Q: A phenylalanine sits between a tyrosine and a glycine in a helix of the target, a PIN domain-containing protein, and an 88-residue minibinder is modelled against it.

The target sequence is: MVVWDTNVLALYFGKRLTAEDELRVEGLLQDMRKRREPIGIPAPVFAEFMAGITSTEKANAVALFSSTAFRFLPYDKKAAIETSLLTGRRVAGRPRQAVKVDRQIIAIAKSNGARSILTNDTAMAADARHFGVSAQSIGELEIPDQLKQHRIEFKEGQDPTE

The binder starts as: SEEENERLLRRARRALERYLAEFEEGGEEAQARAVRYALEQIERYAREGDYELVLAFYQTYVAIFEGGIESILRAFRILMLLLRRRRQ

In silico complex, binder last:
């Protein structure tokens, strides 16, 4: 299970990714499909995403997040206990509330055994890694094997008049 | 063509009605509500002549209920972008 942060959801569904980052996300989705892994969506991420869309989009988003593509991750007692352990690191220059929310997301990911958090927030990613949770930005994802393969088959259809 | 659009609408309606019946029988109220909303929207957009949205609603809900993660995310992204384009 890979947890996606709100900024990743917004970039993907807003079609605001670069061409290379589209391929990186596509590669991750192919890998997750092979593993039969859902996207983990923590309660704070769900709330933030839903607040940022229109009422006409909300009904469709409810159907989306109920699909097999996603697993809703509540902020339960196990996650709350885990949150209480994420101490001893100061995040300078960040609002306290933003750090608190990030740590709830990290705690939810950790308590549910997510293999990583996908986020473009570098401060959040560093905080997650400090507390032993793997985190990556989209730009750190691998480009799919089809782009790494050196075997490019040029099609027949060579036009003698080209 | 008008015939292709009518076939699309009939296919979309039939598929969504089938999902609705399944969710109502299973007591899945959140999903049933979402499908009822989608049914209302395809009828509205068909009346407005917006068969691009009828297709996007149909493809999104088929993907949500029968597809894999890649198809689900792609279909929903198209639907969201089309809905946002109309709102300006």
């Amino acid at each position: 299970m890979v947890v996606w942060d709100t900024n990743v959801l917004a970039l993907y569904f807003g079609k605001r990714l670069t061409a290379e980052d589209e391929l990186r996300v596509e590669g991750l989705l192919q890998d997750m499909r092979k593993r039969r892994e859902p996207i983990g969506i923590p309660a704070p991420v769900f709330a933030e995403f839903m607040a940022g869309i229109t009422s006409t989009e909300k009904a469709n988003a409810v159907a989306l997040f109920s699909s097999t593509a996603f697993r809703f991750l509540p902020y339960d007692k196990k996650a709350a206990i885990e949150t209480s352990l994420l101490t001893g690191r100061r995040v300078a220059g960040r609002p306290r509330q933003a750090v608190k929310v990030d740590r709830q997301i990290i705690a939810i990911a950790k308590s549910n055994g997510a293999r990583s958090i996908l986020t473009n927030d570098t401060a959040m990613a560093a905080d997650a890694r400090h507390f032993g949770v793997s985190a990556q930005s989209i730009g750190e994802l691998e480009i799919p094997d089809q782009l790494k393969q050196h075997r490019i088959e040029f099609k027949e259809g060579q036009d003698p008049t080209e | 063509s008008e015939e292709e659009n009518e076939r699309l609408l009939r296919r979309a309606r039939r598929a969504l009605e089938r999902y609705l019946a399944e969710f109502e029988e299973g007591g899945e109220e959140a999903q049933a509500r979402a499908v009822r909303y989608a049914l209302e929207q395809i009828e509205r957009y068909a009346r407005e002549g917006d068969y691009e949205l009828v297709l996007a609603f149909y493809q999104t809900y088929v993907a949500i209920f029968e597809g894999g993660i890649e198809s689900i995310l792609r279909a929903f992204r198209i639907l969201m972008l089309l809905l946002r384009r109309r709102r300006q």

How do the two meet?

A: Mainly through the binder's fourth helix, which lies across that phenylalanine, the target's Phe13, with the second and third helices alongside. Every structure and effect described here is a prediction, and none rests on a binding measurement. Each mutant is compared with the baseline, the best design up to that point.

Q: What does I69M do in the binder's fourth helix?

A: It is expected to reduce affinity. Isoleucine rests against the target's Leu29, Arg33, Ile39 and Ala69. Methionine keeps Leu29 and Ala69 but trades the others for Met32 and Pro38, and neighboring binder residues lose contacts too. The compact, branched side chain seems to fit this largely nonpolar patch better.

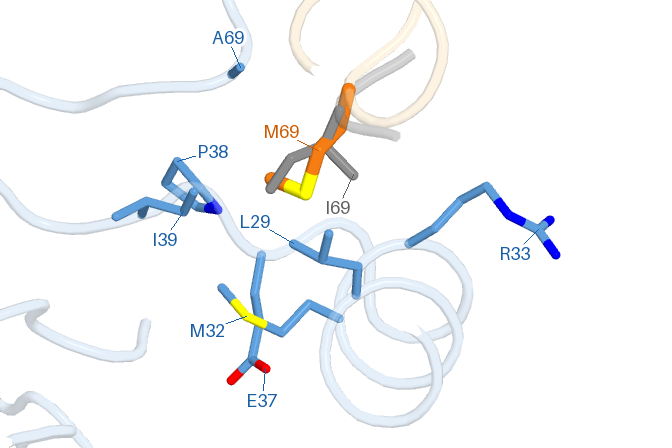
I69M near target Leu29, Met32, Arg33, Pro38, Ile39 and Ala69, with the old side chain gray, the new one orange and target residues blue. The close-ups each come from a single predicted structure, whose polar contacts are dashed; the text goes by what most predictions agree on, which may be fewer bonds.

Q: And I72N, a turn further along?

A: Predicted binding is greatly reduced. Isoleucine lies against the target's Ser67 and Ala69; asparagine still touches Ala69 and forms a hydrogen bond to Ser67. That bond probably cannot repay the loss of nonpolar surface and the cost of drawing an amide out of water.

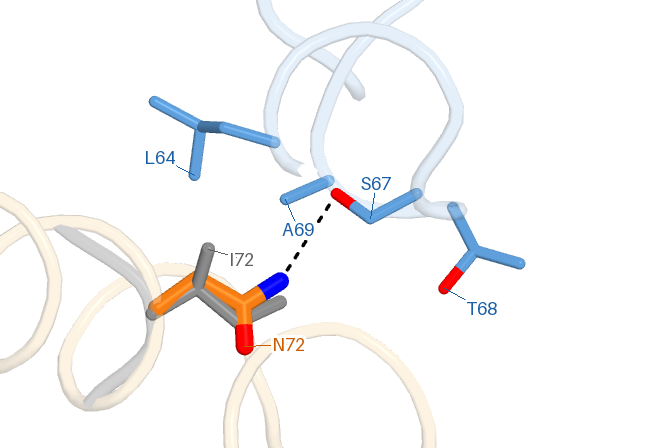
I72N beside target Leu64, Ser67, Thr68 and Ala69.

Q: How does E70T fare in the same helix?

A: The calculation disfavors it. Glutamate runs past the target's Leu29 and Gln30 and makes a salt bridge with Arg33. Short, neutral threonine still touches Leu29 and Arg33, but loses Gln30 and the charge pairing, which likely explains the decline.

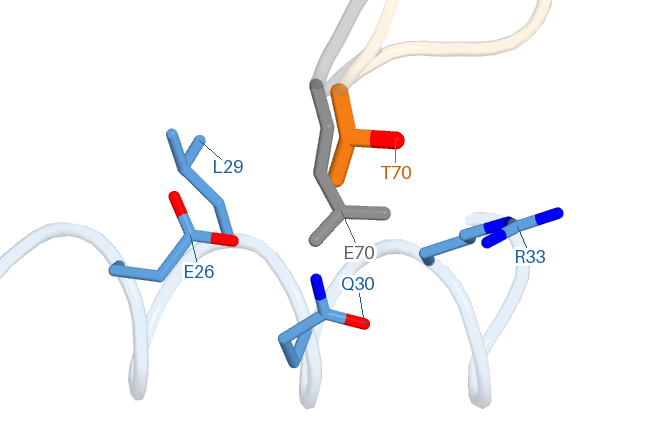
E70T with target Glu26, Leu29, Gln30 and Arg33.

Q: What about M80V, further down that helix?

A: This substitution is expected to reduce affinity. Methionine extends to the target's Phe13 and Phe49, whereas valine only grazes Phe13. Both are hydrophobic, so the difference appears to be reach.

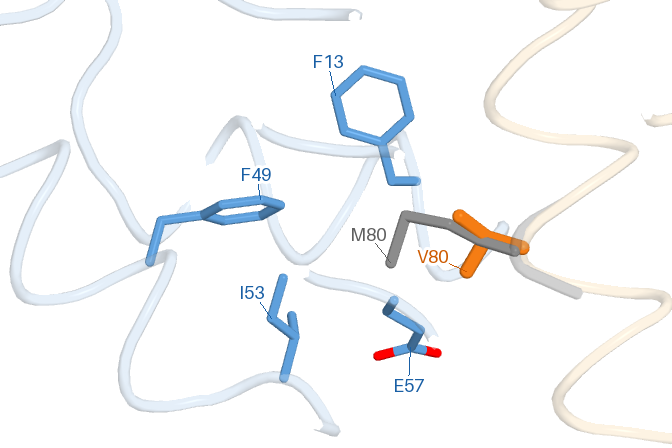
M80V with target Phe13, Phe49, Ile53 and Glu57.

Q: What happens with F76K, in the middle of the helix?

A: It is strongly disfavored by the calculation. Phenylalanine nestles among the target's Phe13, Asn60, Ala61 and Leu64. The lysine mutant cannot be placed reliably on the target, so its contacts are unknown. Plausibly, this mostly nonpolar hollow suits a flat ring and offers little to a flexible, charged chain.

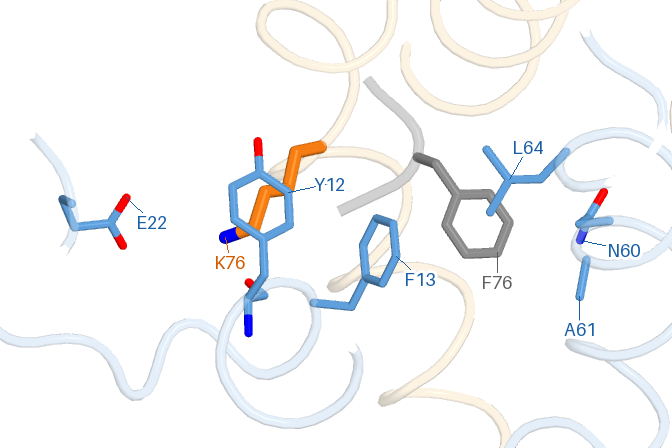
F76K laid onto the baseline's pose, near target Phe13, Asn60, Ala61 and Leu64.

Q: And L79A, one turn on?

A: Predicted binding falls sharply. Leucine leans on the target's Asn60, while alanine makes no lasting contact. So small a footprint hardly explains so large an effect; the leucine may also brace the binder's own helices.

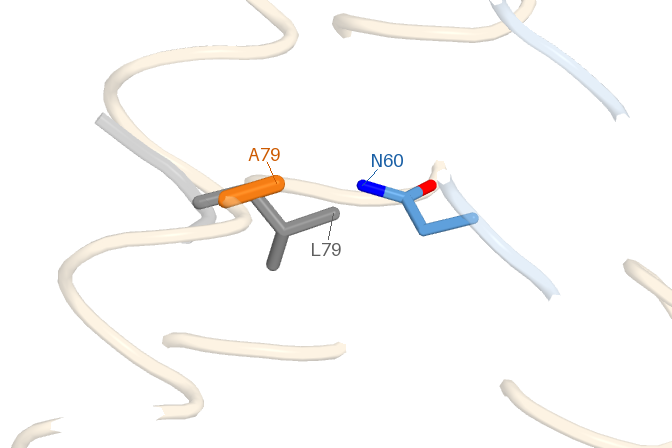
L79A beside target Asn60.

Q: What does R87A do, near the binder's C-terminus?

A: Predicted binding is essentially unchanged. Arginine touches the target's Thr54 and alanine gives that up, so this peripheral contact seems to contribute little. The baseline keeps the arginine.

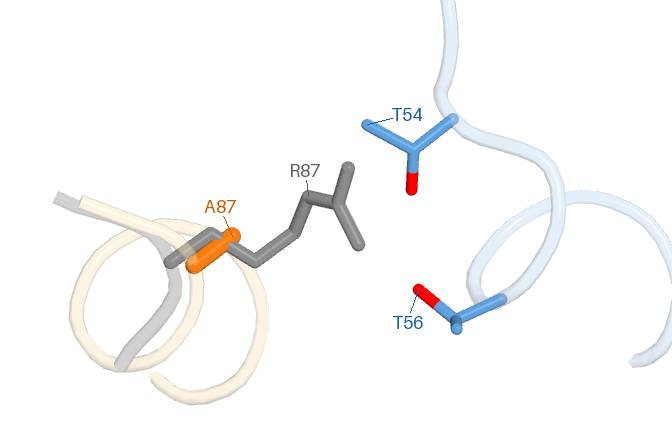
R87A near target Thr54 and Thr56.

Q: Back at binder position 72, how does I72L compare?

A: It is expected to reduce affinity, though less than asparagine does. Leucine meets the target's Leu64 instead of Ser67 and Ala69. Together, these mutants suggest that nonpolar character helps here, but that isoleucine's branching also matters, placing its bulk where the target can use it.

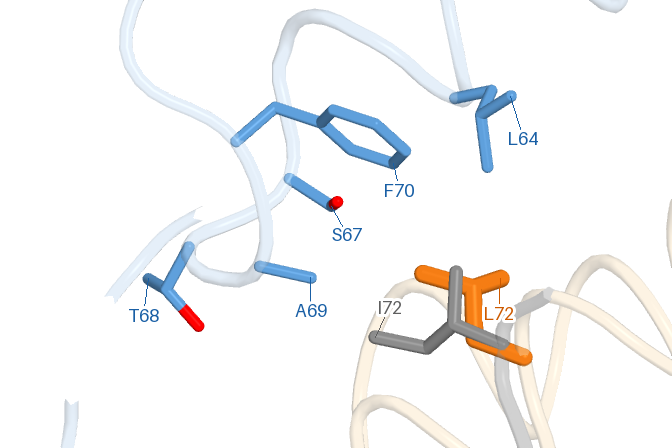
I72L with target Leu64, Ser67, Thr68, Ala69 and Phe70.

Q: What about L81K, also in the fourth helix?

A: Predicted binding is reduced. Leucine covers the target's Gly14 and Lys15. Lysine gives up that packing and brings its positive charge near Lys15, which probably repels it. The binder's Met80 also slips away from target Phe13.

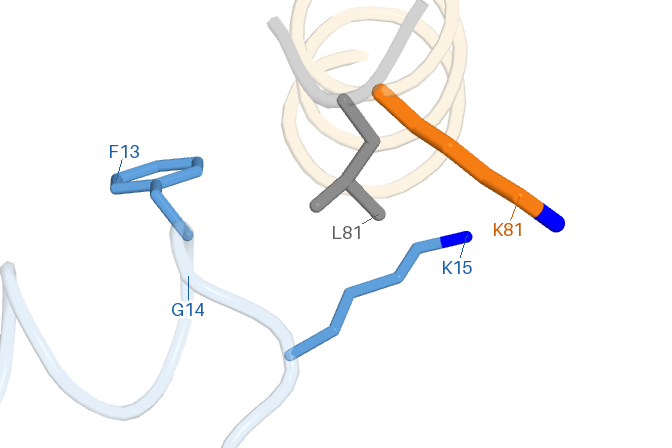
L81K beside target Phe13, Gly14 and Lys15.

Q: And G67A, in the loop between the binder's third and fourth helices?

A: The calculation disfavors it heavily. Glycine only brushes the target's Thr68, and alanine has no stable contact, so direct interactions explain little. Glycine permits backbone angles that are difficult for other residues, and the loop may need them to position the fourth helix. In that helix, Glu70 loses touch with target Gln30.

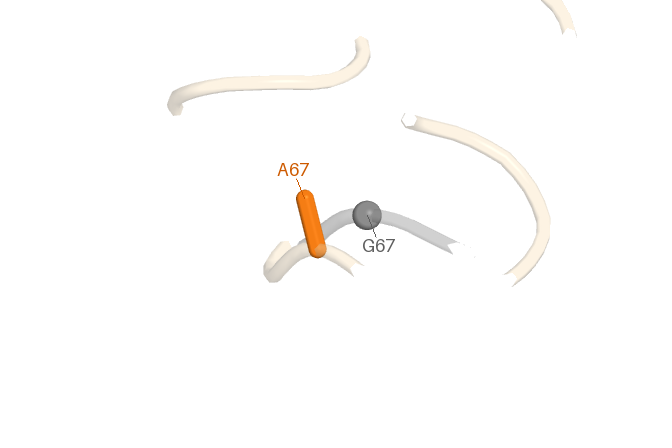
G67A, with no target residue near enough to be drawn.

Q: What does F57Y do in the third helix?

A: It is expected to enhance affinity, and this mutant becomes the baseline. Phenylalanine hardly reaches the target's Asn60, but tyrosine rests against it and forms a hydrogen bond. The added hydroxyl seems to supply a partner for the amide while the ring is preserved. Elsewhere, the binder's Ile69 picks up target Met32.

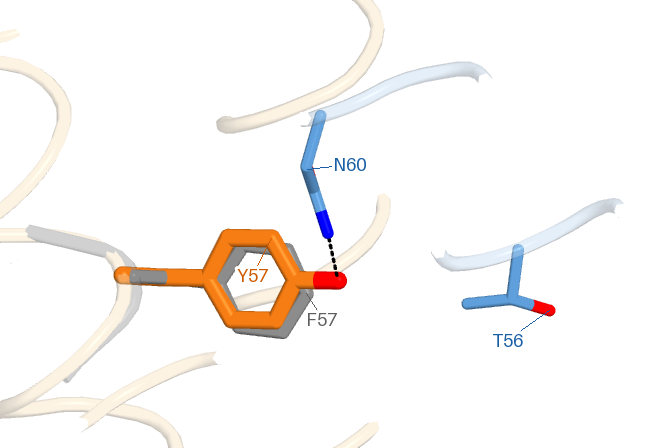
F57Y near target Thr56 and Asn60.

Q: On that baseline, how does R84K fare, late in the fourth helix?

A: The calculation shows no clear preference, so arginine stays. Arginine lies along the target's Glu57 in a salt bridge, whereas lysine scarcely touches it, and the binder's Leu83 loses target Thr56. These contacts apparently add little, perhaps because water competes for charges at the edge of the interface.

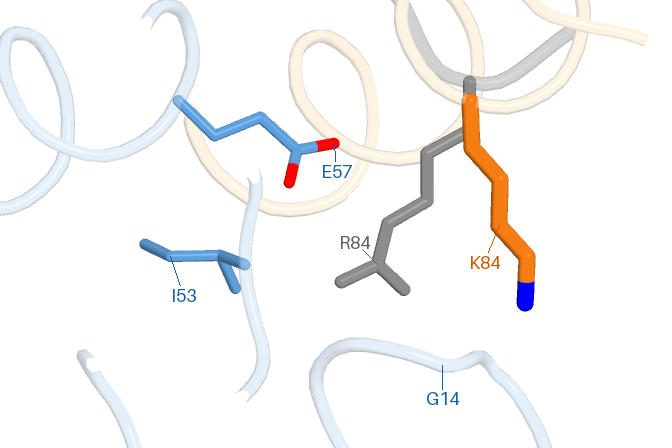
R84K with target Gly14, Ile53 and Glu57.

Q: And L73Y, earlier in that helix?

A: Predicted binding is much reduced. Leucine sits in a hydrophobic pocket formed by the target's Trp4, Tyr12, Phe13, Leu29, Ile39 and Phe70. Tyrosine retains only Tyr12 from that set and makes a hydrogen bond to Glu22, while the binder's Ile69 and Glu70 also shed contacts. It appears too large or polar for the pocket, and the new bond does not compensate.

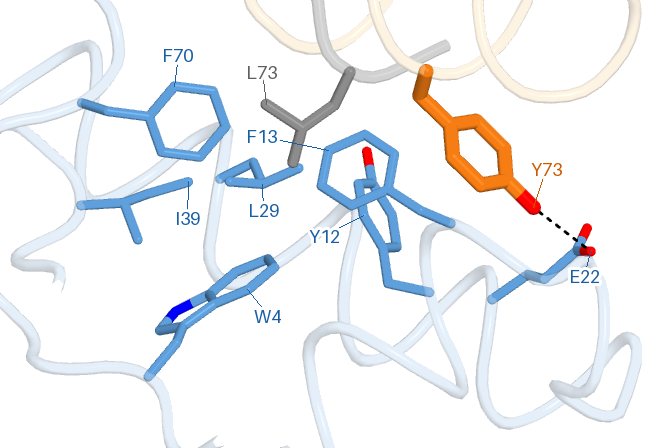
L73Y among target Trp4, Tyr12, Phe13, Glu22, Leu29, Ile39 and Phe70.

Q: What about A34F, in the binder's second helix?

A: It is favored by the calculation and joins F57Y in the baseline. Alanine just skims the target's Ala63, while phenylalanine spreads over Val62, Ala63 and Ser66. The ring probably fills spare room and shields a fairly nonpolar stretch of helix from water.

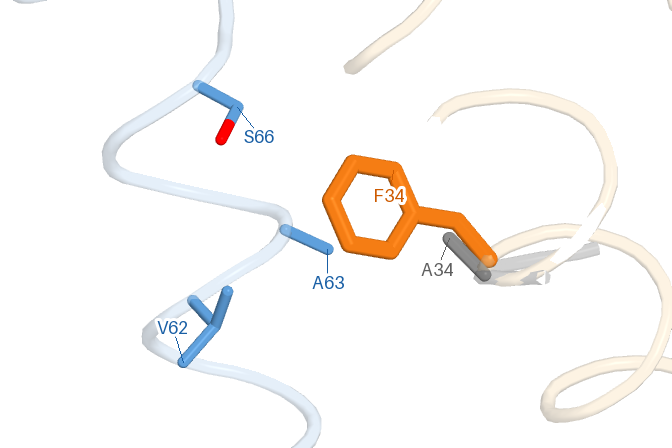
A34F against target Val62, Ala63 and Ser66.

Q: What does A30E do, a turn earlier?

A: Predicted binding stays about the same, and the substitution is not kept. Alanine has no consistent contact, and glutamate makes only a glancing one with the target's Ser66. The binder's Ile64 gains target Ser67 without evident benefit. Position 30 seems too peripheral for this change to matter.

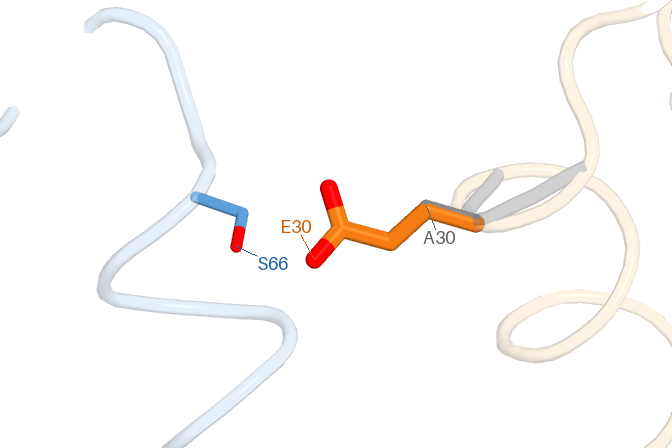
A30E near target Ser66.

Q: Returning to binder position 76, what about F76Y?

A: Affinity is expected to be much the same, so phenylalanine remains. Tyrosine meets the same target residues: Phe13, Asn60, Ala61 and Leu64. Set beside the lysine mutant, this suggests that the ring is what counts, and that a hydroxyl is tolerated without adding anything.

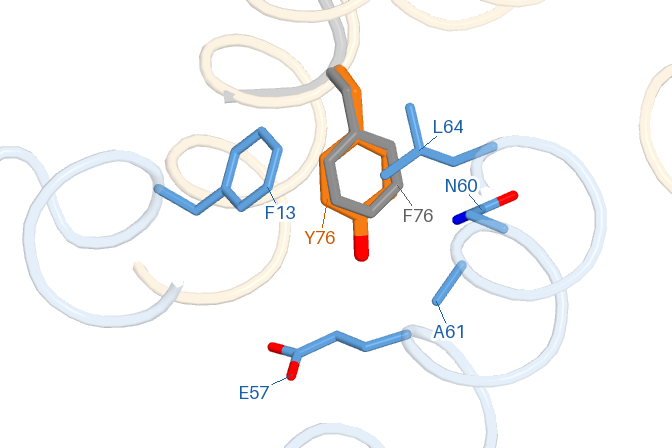
F76Y with target Phe13, Glu57, Asn60, Ala61 and Leu64.

Q: Which design is best overall?

A: The one carrying A34F/F57Y. Its predicted binding is greatly improved over the start, and its interface is modelled with confidence.

Its sequence is: SEEENERLLRRARRALERYLAEFEEGGEEAQARFVRYALEQIERYAREGDYELVLAYYQTYVAIFEGGIESILRAFRILMLLLRRRRQ

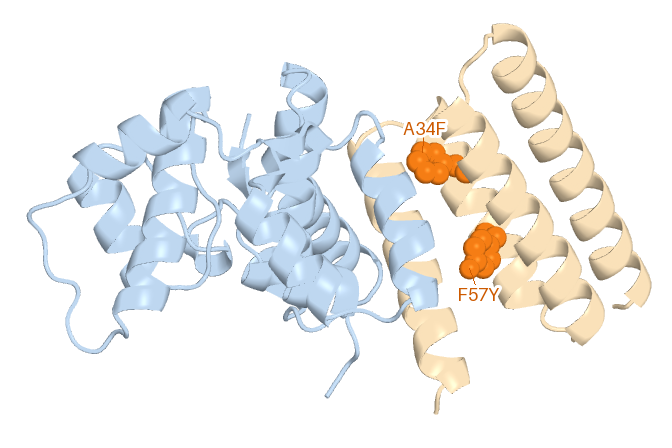
The final complex, with the target pale blue, the binder pale orange and the side chains changed by A34F/F57Y as orange spheres.

Q: What, then, does this target want from a binder?

A: The predictions favor a closely fitted hydrophobic face on the binder's fourth helix. That means leucine at 73 for the pocket by target Trp4 and Phe13, an aromatic ring at 76, isoleucine at 69 and 72, methionine at 80 to reach target Phe49, and leucine at 79 and 81. Glycine is preferred at 67 in the preceding loop.

Around that core, they favor binder Glu70 opposite target Arg33, a tyrosine at 57 to hydrogen-bond with target Asn60, and a phenylalanine at 34 over target Val62 and Ala63. Binder positions 30, 84 and 87 tolerate the substitutions tried.

They disfavor shortening the side chains at 79 and 80, putting lysine at 76 or beside target Lys15, and trading snug nonpolar packing for a hydrogen bond, as at 72 and 73. A new hydrogen bond is predicted to help where it comes on top of the packing, as at 57.